# Designing a nanobody against a DUF4177 protein

The target is a bacterial DUF4177 domain-containing protein, or possibly one domain of it: MDYQTKTVHLSQKFEDIQNNDRELTAVLNAFASKGYRLDKIVPDERFVSDRDAKKVFVMIFKRETEGPA

The starting binder is a nanobody (VHH): DVQLVESGGGLVQPGGSLRLSCAASESISSVALLAWYRQGPGEQRELVAVIYLPGWTQYADSVKGRFTISRDNAKNMVYLLMSNLRPEDTAVYYCNRAWNGPWGQGTQVTVSS

Computed backbone of the complex, before any changes:
């Protein structure tokens, strides 16, 4: 099993939902093209420099490695 | 393209509740964002609620605390639970991915005494 992570920063403004959609979709598609599946997404609240700026998520992707099958 | 079909609208009294449903033609388990919009008589279509793939939600100020958006990826369904309905909530409600169509026919919600 091969894991990779990607941290994304999303705007909390209603006017930016289309941009948020494009950003998330691009990440999902990029990993899918390499054979990864999304395993989980977790919020990252460790760094709060500006509470109004961004919502932060860590996306965790997994891919089956070619095993000895 | 994912096709989305809205249902569950109807006539309710002020203070009442409804649950709208949105059935997707394809899996939504990898769809980043799904939303409910509404268009009242003579008004422009407006965003009501958004649910992101991780379950994060956002609401228009006018419905915050009264409406709840949810998604069931296993059933390819998006829901809008509307509580404490007001006459100004009267509109055709649409489910869509982000703001860019195509739009379905929507489902009419009428709040009247």
């Amino acid at each position: 099993m091969d894991y990779q992570t990607k941290t994304v920063h999303l705007s909390q403004k209603f006017e930016d939902i289309q941009n948020n959609d494009r950003e998330l979709t691009a990440v999902l598609n990029a990993f899918a093209s390499k054979g990864y599946r999304l395993d989980k997404i977790v919020p990252d609240e460790r760094f709060v420099s500006d509470r109004d700026a961004k919502k932060v998520f860590v996306m965790i992707f997994k891919r089956e490695t070619e095993g000895p099958a | 393209d994912v096709q989305l079909v809205e249902s569950g609208g109807g006539l309710v009294q002020p203070g009442g509740s409804l649950r709208l449903s949105c059935a997707a033609s394809e899996s939504i388990s990898s769809v980043a964002l799904l939303a409910w919009y509404r268009q009242g008589p003579g008004e422009q279509r407006e965003l009501v609620a958004v649910i992101y793939l991780p379950g994060w939600t956002q609401y228009a100020d006018s419905v915050k605390g009264r409406f709840t958006i949810s998604r069931d990826n296993a059933k390819n369904m998006v829901y809008l639970l509307m509580s404490n309905l007001r006459p100004e909530d009267t509109a055709v409600y649409y489910c869509n991915r982000a703001w860019n169509g195509p739009w379905g026919q929507g489902t009419q919600v009428t709040v009247s005494s």

The site spans a helical stretch of the target (I17 to L28), the loop before it (S11 to F14) and nearby strand residues (L10, L38, I41, K55 and F57). Numbering runs sequentially along each chain and follows no antibody scheme. Nothing here is measured: every structure and every effect on binding is a computed prediction.

At the start, the binder's CDR1 residues A32 and L33 face the helix, as does A98 in CDR3. CDR2 reaches across helix, strands and loop, and framework residues L47 and A60 lie against target F14. Each trial makes one or more swaps in the incumbent, the best design so far.

## Where CDR2 meets the helix

Trial 1 makes A32Q+Y52R, and predicted binding falls sharply. In the incumbent, binder A32 rests on target L24, while binder Y52 lies against L10, N20 and L24 and hydrogen-bonds to N20. The variant cannot be placed reliably, so its contacts are unknown. Two long polar side chains may suit this leucine-rich patch poorly, but their effects cannot be separated.

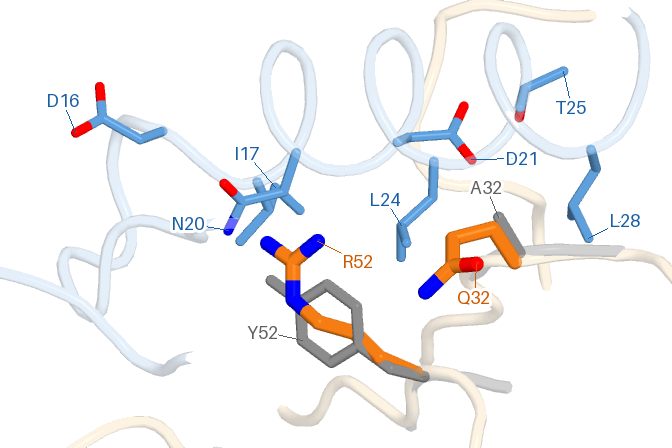
A32Q+Y52R laid onto the incumbent's pose near target N20, D21 and L24, with old side chains gray, new ones orange and target residues blue. The close-ups each come from a single predicted structure, whose polar contacts are dashed; the description keeps to bonds found in a majority of the models.

Trial 2, Y52L+W99Q, is predicted to bind more loosely than the incumbent. Binder L52 touches target I41 in place of the tyrosine's partners, and it has no hydroxyl to offer N20. Neighboring binder residues slip too: L53 leaves target L28 and L38, and P54 leaves I41. In CDR3, W99 only grazes target Q18, whereas Q99 hydrogen-bonds to D21. That gain apparently does not offset the disturbance in CDR2.

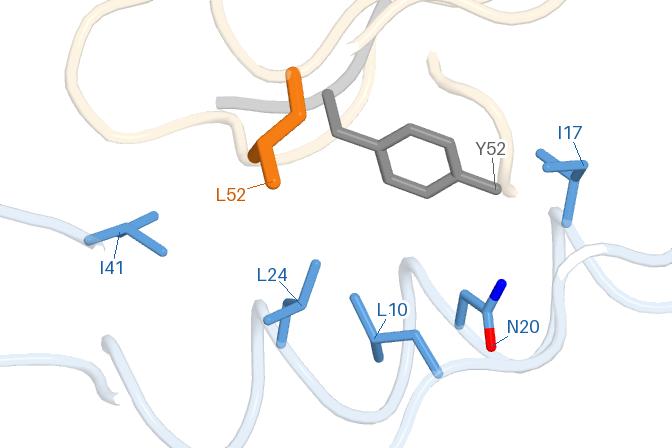
Y52L among target L10, I17, N20, L24 and I41.

## CDR3 against the helix

Trial 3 makes A98P, which raises predicted affinity above that of the incumbent. Binder A98 touches only target D21. Proline keeps that contact, adds I17 and forms a backbone hydrogen bond to Q18. Next door, binder W99 settles against target D21 and R22, with its own backbone hydrogen bond to D21, although binder L53 loses L28. Proline restricts backbone rotation, so it plausibly holds CDR3 in a shape that fits the helix. A98P joins the incumbent.

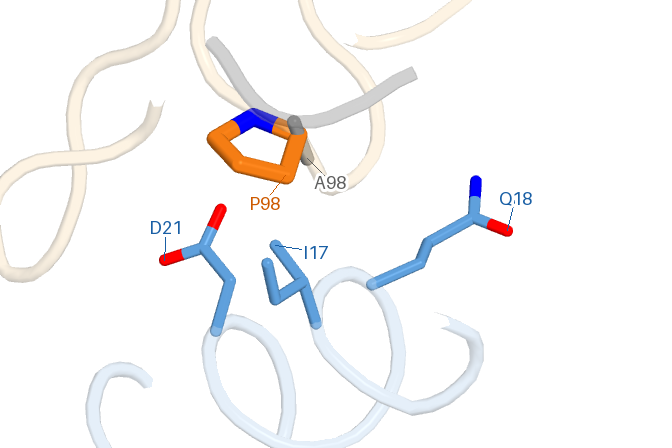
A98P beside target I17, Q18 and D21.

In trial 4, variant W99P is modelled as a severely compromised binder. Binder W99 covers target Q18, D21 and R22, but proline retains only Q18. The backbone hydrogen bond to D21 disappears, and binder P98 also loses D21. Proline has neither a backbone NH nor a broad aromatic face, and either lack could matter. The same residue can thus have opposite effects at adjacent positions.

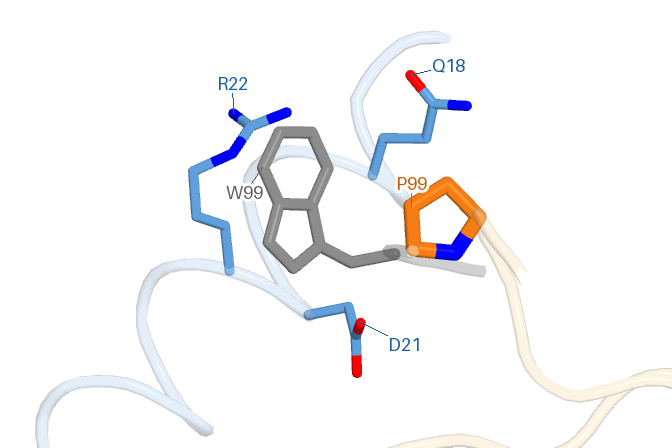
W99P beside target Q18, D21 and R22.

Carrying A32K+W99Y, the binder of trial 5 is expected to interact far more weakly than the incumbent. No dependable pose emerges to show what replaces binder A32 on target L24, or binder W99 on Q18, D21 and R22. Tyrosine preserves an aromatic ring, while lysine puts a long charged chain where a methyl group meets leucine. Lysine is the likelier culprit, though this trial alone cannot establish that.

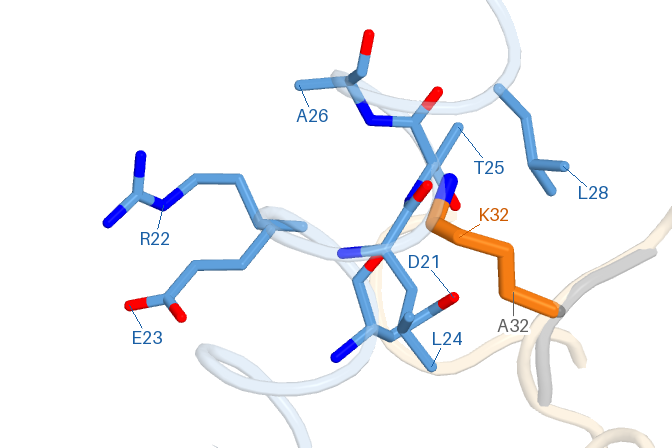
A32K laid onto the incumbent's pose, near target D21, L24, T25 and L28.

## CDR1 and CDR2 around L24

Trial 6 makes L53S, and predicted affinity is heavily compromised. In the incumbent's model, binder L53 only brushes target L38; serine similarly just brushes I41, and binder Y52 no longer packs against N20. These small contact changes do not fully explain so large a loss. Leucine may shield the hydrophobic patch or support the shape of CDR2 in a way that a small polar residue cannot.

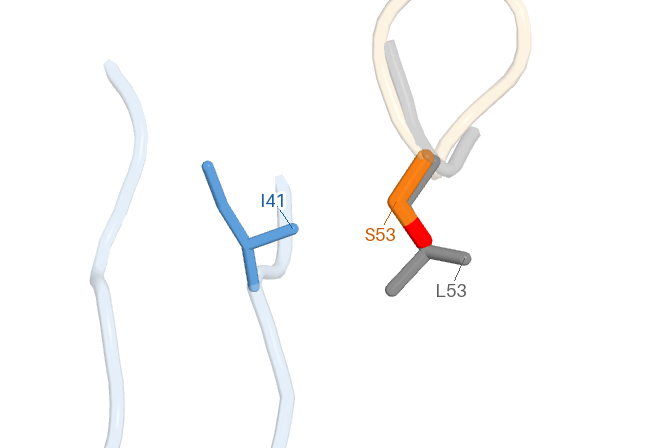
L53S near target I41, with the earlier binder laid onto the new pose.

With A32S+L33V in trial 7, predicted binding goes down. Binder S32 keeps the alanine's contact with target L24 and adds hydrogen bonds to the side chain and backbone of T25. Binder V33 touches D21, as leucine does, but binder W99 loses its backbone hydrogen bond to D21. Either swap could be responsible. New hydrogen bonds need not pay off, since polar groups must give up water to form them.

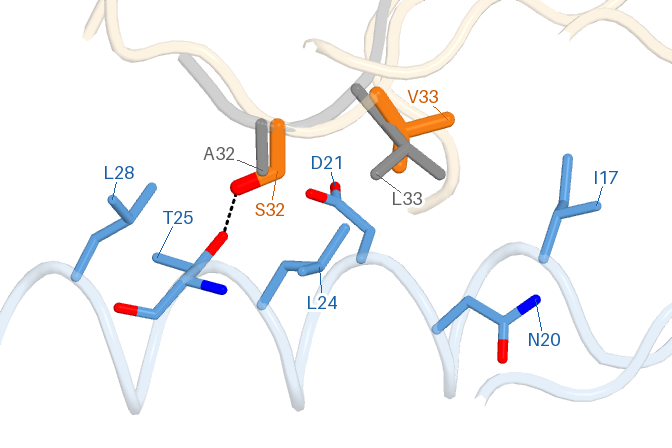
A32S+L33V facing target I17, D21, L24 and T25.

Trial 8, L33E, probably binds much more loosely than the incumbent. Binder L33 sits against target D21, and the glutamate variant has no trustworthy pose. Bringing one carboxylate up to another, in a spot with limited access to water, would plausibly be costly.

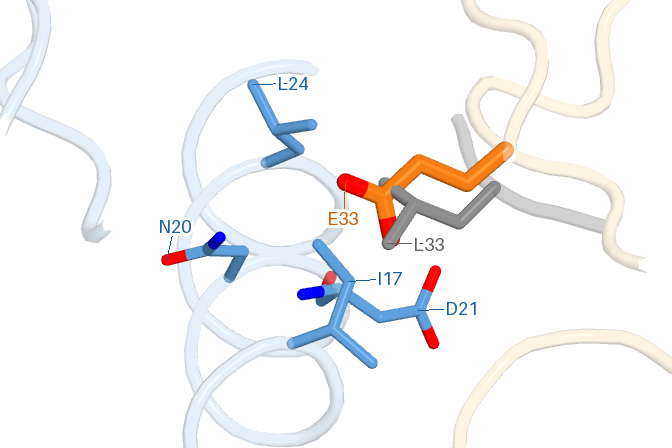
L33E near target I17, N20, D21 and L24.

Trial 9 makes L33Y, which lowers predicted affinity far below the incumbent's. Again the model cannot settle on a placement, so nothing is known to replace binder L33 against target D21. Tyrosine is uncharged, which suggests that charge is not the only constraint here. Its long, rigid side chain may simply not fit.

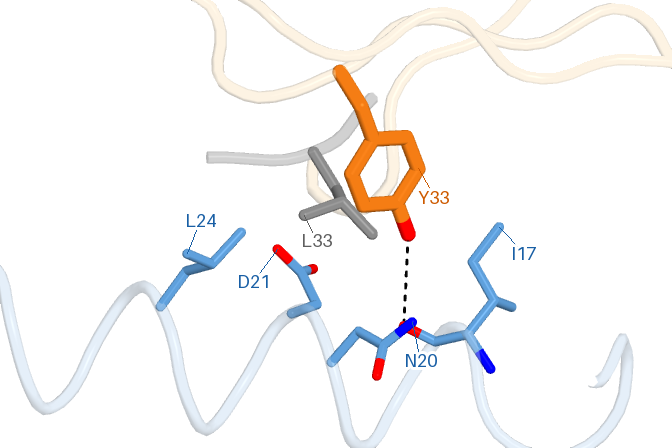
L33Y near target I17, N20, D21 and L24.

## CDR2 on the strands

In trial 10, variant P54M+Y59M is modelled as an improved binder. Binder M54 contacts target I41 and F57, just as proline does, and binder M59 skims F14, just as tyrosine does. The unchanged partners leave the gain unexplained. Flexible methionine may mold better to the hydrophobic strand surface, but neither swap is tested alone. Both pass into the incumbent.

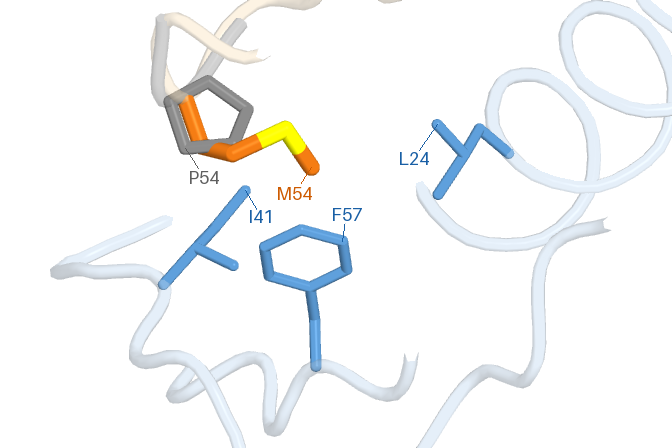
P54M beside target L24, I41 and F57.

Carrying M54V, the binder of trial 11 forms a weaker predicted interaction than the incumbent. Valine still reaches target I41 and F57, so the difference is not one of partners. Because binder M59 stays in place, this trial does show that position 54 matters. Valine and proline are both compact, and the longer methionine may fill the space more completely than either.

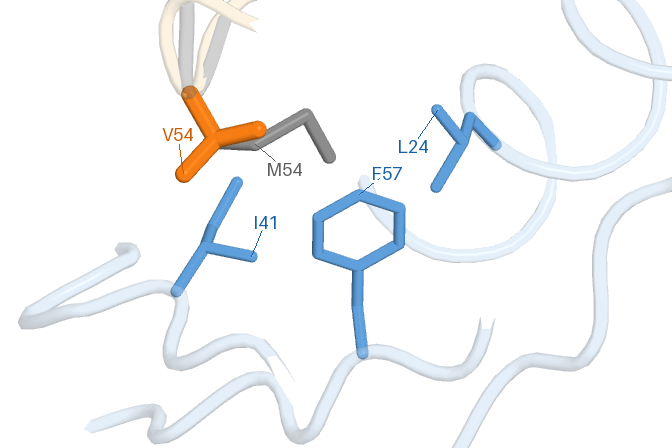
M54V beside target L24, I41 and F57.

## The CDRs along the helical face

Trial 12 makes L33K+Y52D, and predicted affinity is severely compromised. The swaps remove binder L33 from target D21 and binder Y52 from L10, N20 and L24, and no credible pose results. Lysine might seem a natural partner for D21, but nothing here supports a salt bridge. Burying new charges while losing an aromatic ring is a plausible cause, with each swap's share unknown.

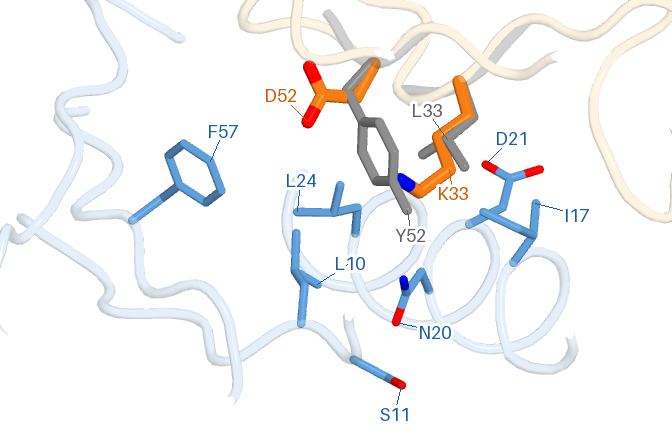
L33K+Y52D laid onto the incumbent's pose, near target L10, N20, D21 and L24.

With Y52Q+P98I in trial 13, predicted binding drops steeply. The variant's placement is too uncertain to read contacts from. Glutamine could in principle hydrogen-bond to target N20, but it lacks the ring that binder Y52 lays against L10 and L24. Isoleucine lacks the backbone constraint of binder P98, which sits on target I17, Q18 and D21. Either loss, or both, may account for the result.

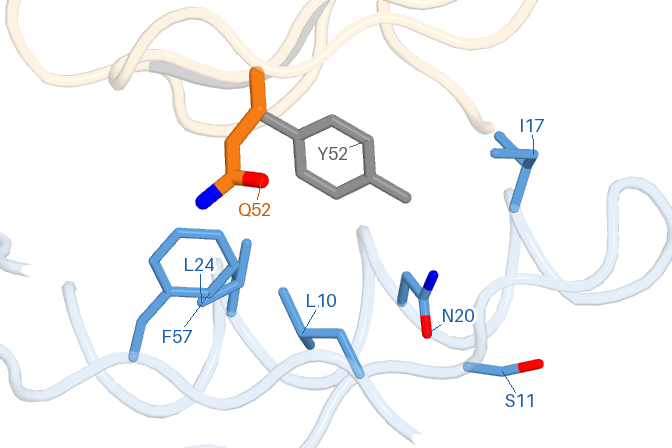
Y52Q laid onto the incumbent's pose, near target L10, I17, N20 and L24.

Trial 14, L33I, is probably indistinguishable from the incumbent in binding. Where binder L33 contacts target D21, isoleucine also reaches I17, N20 and L24, yet the wider contact brings no clear benefit. Given the glutamate and tyrosine results, the position seems to suit an aliphatic side chain of about leucine's size. The incumbent keeps L33.

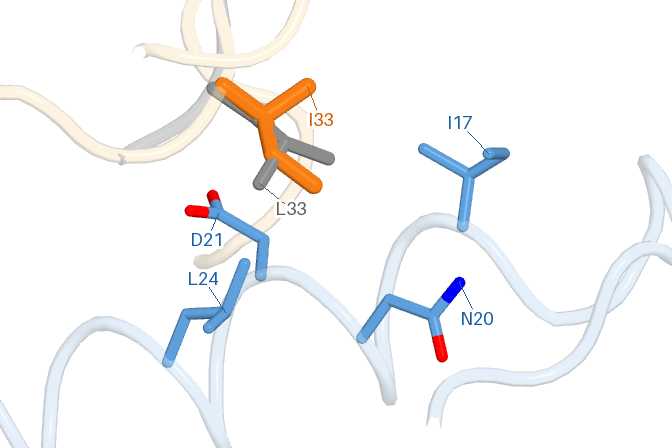
L33I among target I17, N20, D21 and L24.

Trial 15 makes A32N+P98S, which greatly lowers predicted affinity relative to the incumbent. Binder N32 trades the alanine's contact with target L24 for a hydrogen bond to D21. Binder S98 makes no lasting contact, giving up the proline's hold on I17, Q18 and D21. Elsewhere, binder L47, Y52 and L53 lose target I17, L10 and I41 respectively, while new contacts appear, including binder M54 on target L24. The whole interface seems to shift, and neither swap can be singled out.

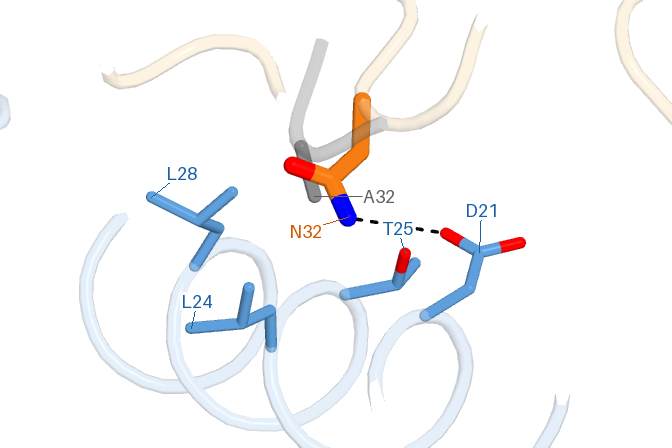
A32N near target D21, L24, T25 and L28.

In trial 16, variant W99Y is modelled as roughly equivalent to the incumbent. Binder Y99 loses the tryptophan's contact with target Q18, but stays against D21 and R22 and preserves the backbone hydrogen bond to D21. A smaller aromatic ring appears sufficient. This also points to A32K as the main problem in trial 5, although that trial precedes the two methionine swaps. The incumbent keeps W99.

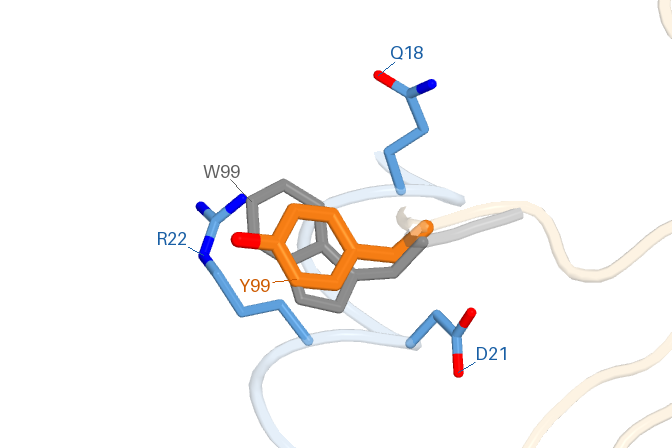
W99Y beside target Q18, D21 and R22.

## The whole interface

The best design carries P54M+Y59M+A98P. It is predicted to bind far better than the starting nanobody, and its interface is modelled with confidence.

Its sequence is: DVQLVESGGGLVQPGGSLRLSCAASESISSVALLAWYRQGPGEQRELVAVIYLMGWTQMADSVKGRFTISRDNAKNMVYLLMSNLRPEDTAVYYCNRPWNGPWGQGTQVTVSS

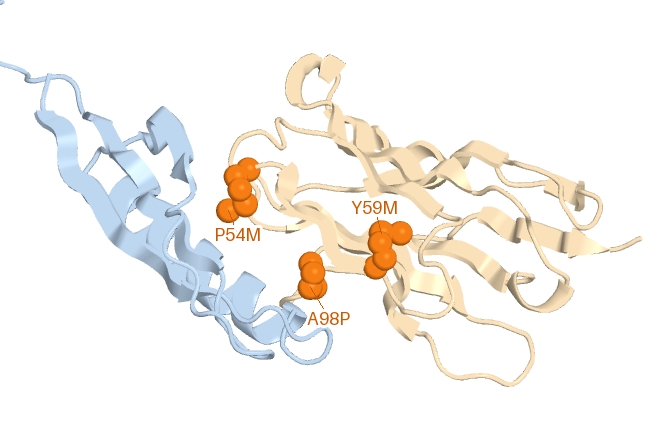
The final complex, with the target pale blue, the binder pale orange and the side chains that differ from the start as orange spheres.

Along the target's helix, the predictions favor proline at binder position 98 and an aromatic residue at 99, either tryptophan or tyrosine, with backbone hydrogen bonds to target Q18 and D21. They favor leucine or isoleucine at binder 33. Alanine at 32 and tyrosine at 52, both against target L24, are best retained, though their replacements are tested only alongside other swaps.

On the strands, the predictions favor hydrophobic side chains with reach: leucine at binder 53, near target L28, L38 and I41, and methionine at 54, on I41 and F57. Binder M59 comes along with no demonstrated contribution of its own. Binder L47, V50, W56, Q58 and A60 complete the interface around target L10, Q12, F14, I17, K55 and F57, but their preferences remain untested.

The swaps to avoid, on these predictions, are charged or bulky residues at binder 32 and 33, loss of the ring at 52, serine at 53, valine at 54 and proline at 99. Overall, the models favor close hydrophobic fit and a well-shaped CDR3 over added polar side chains.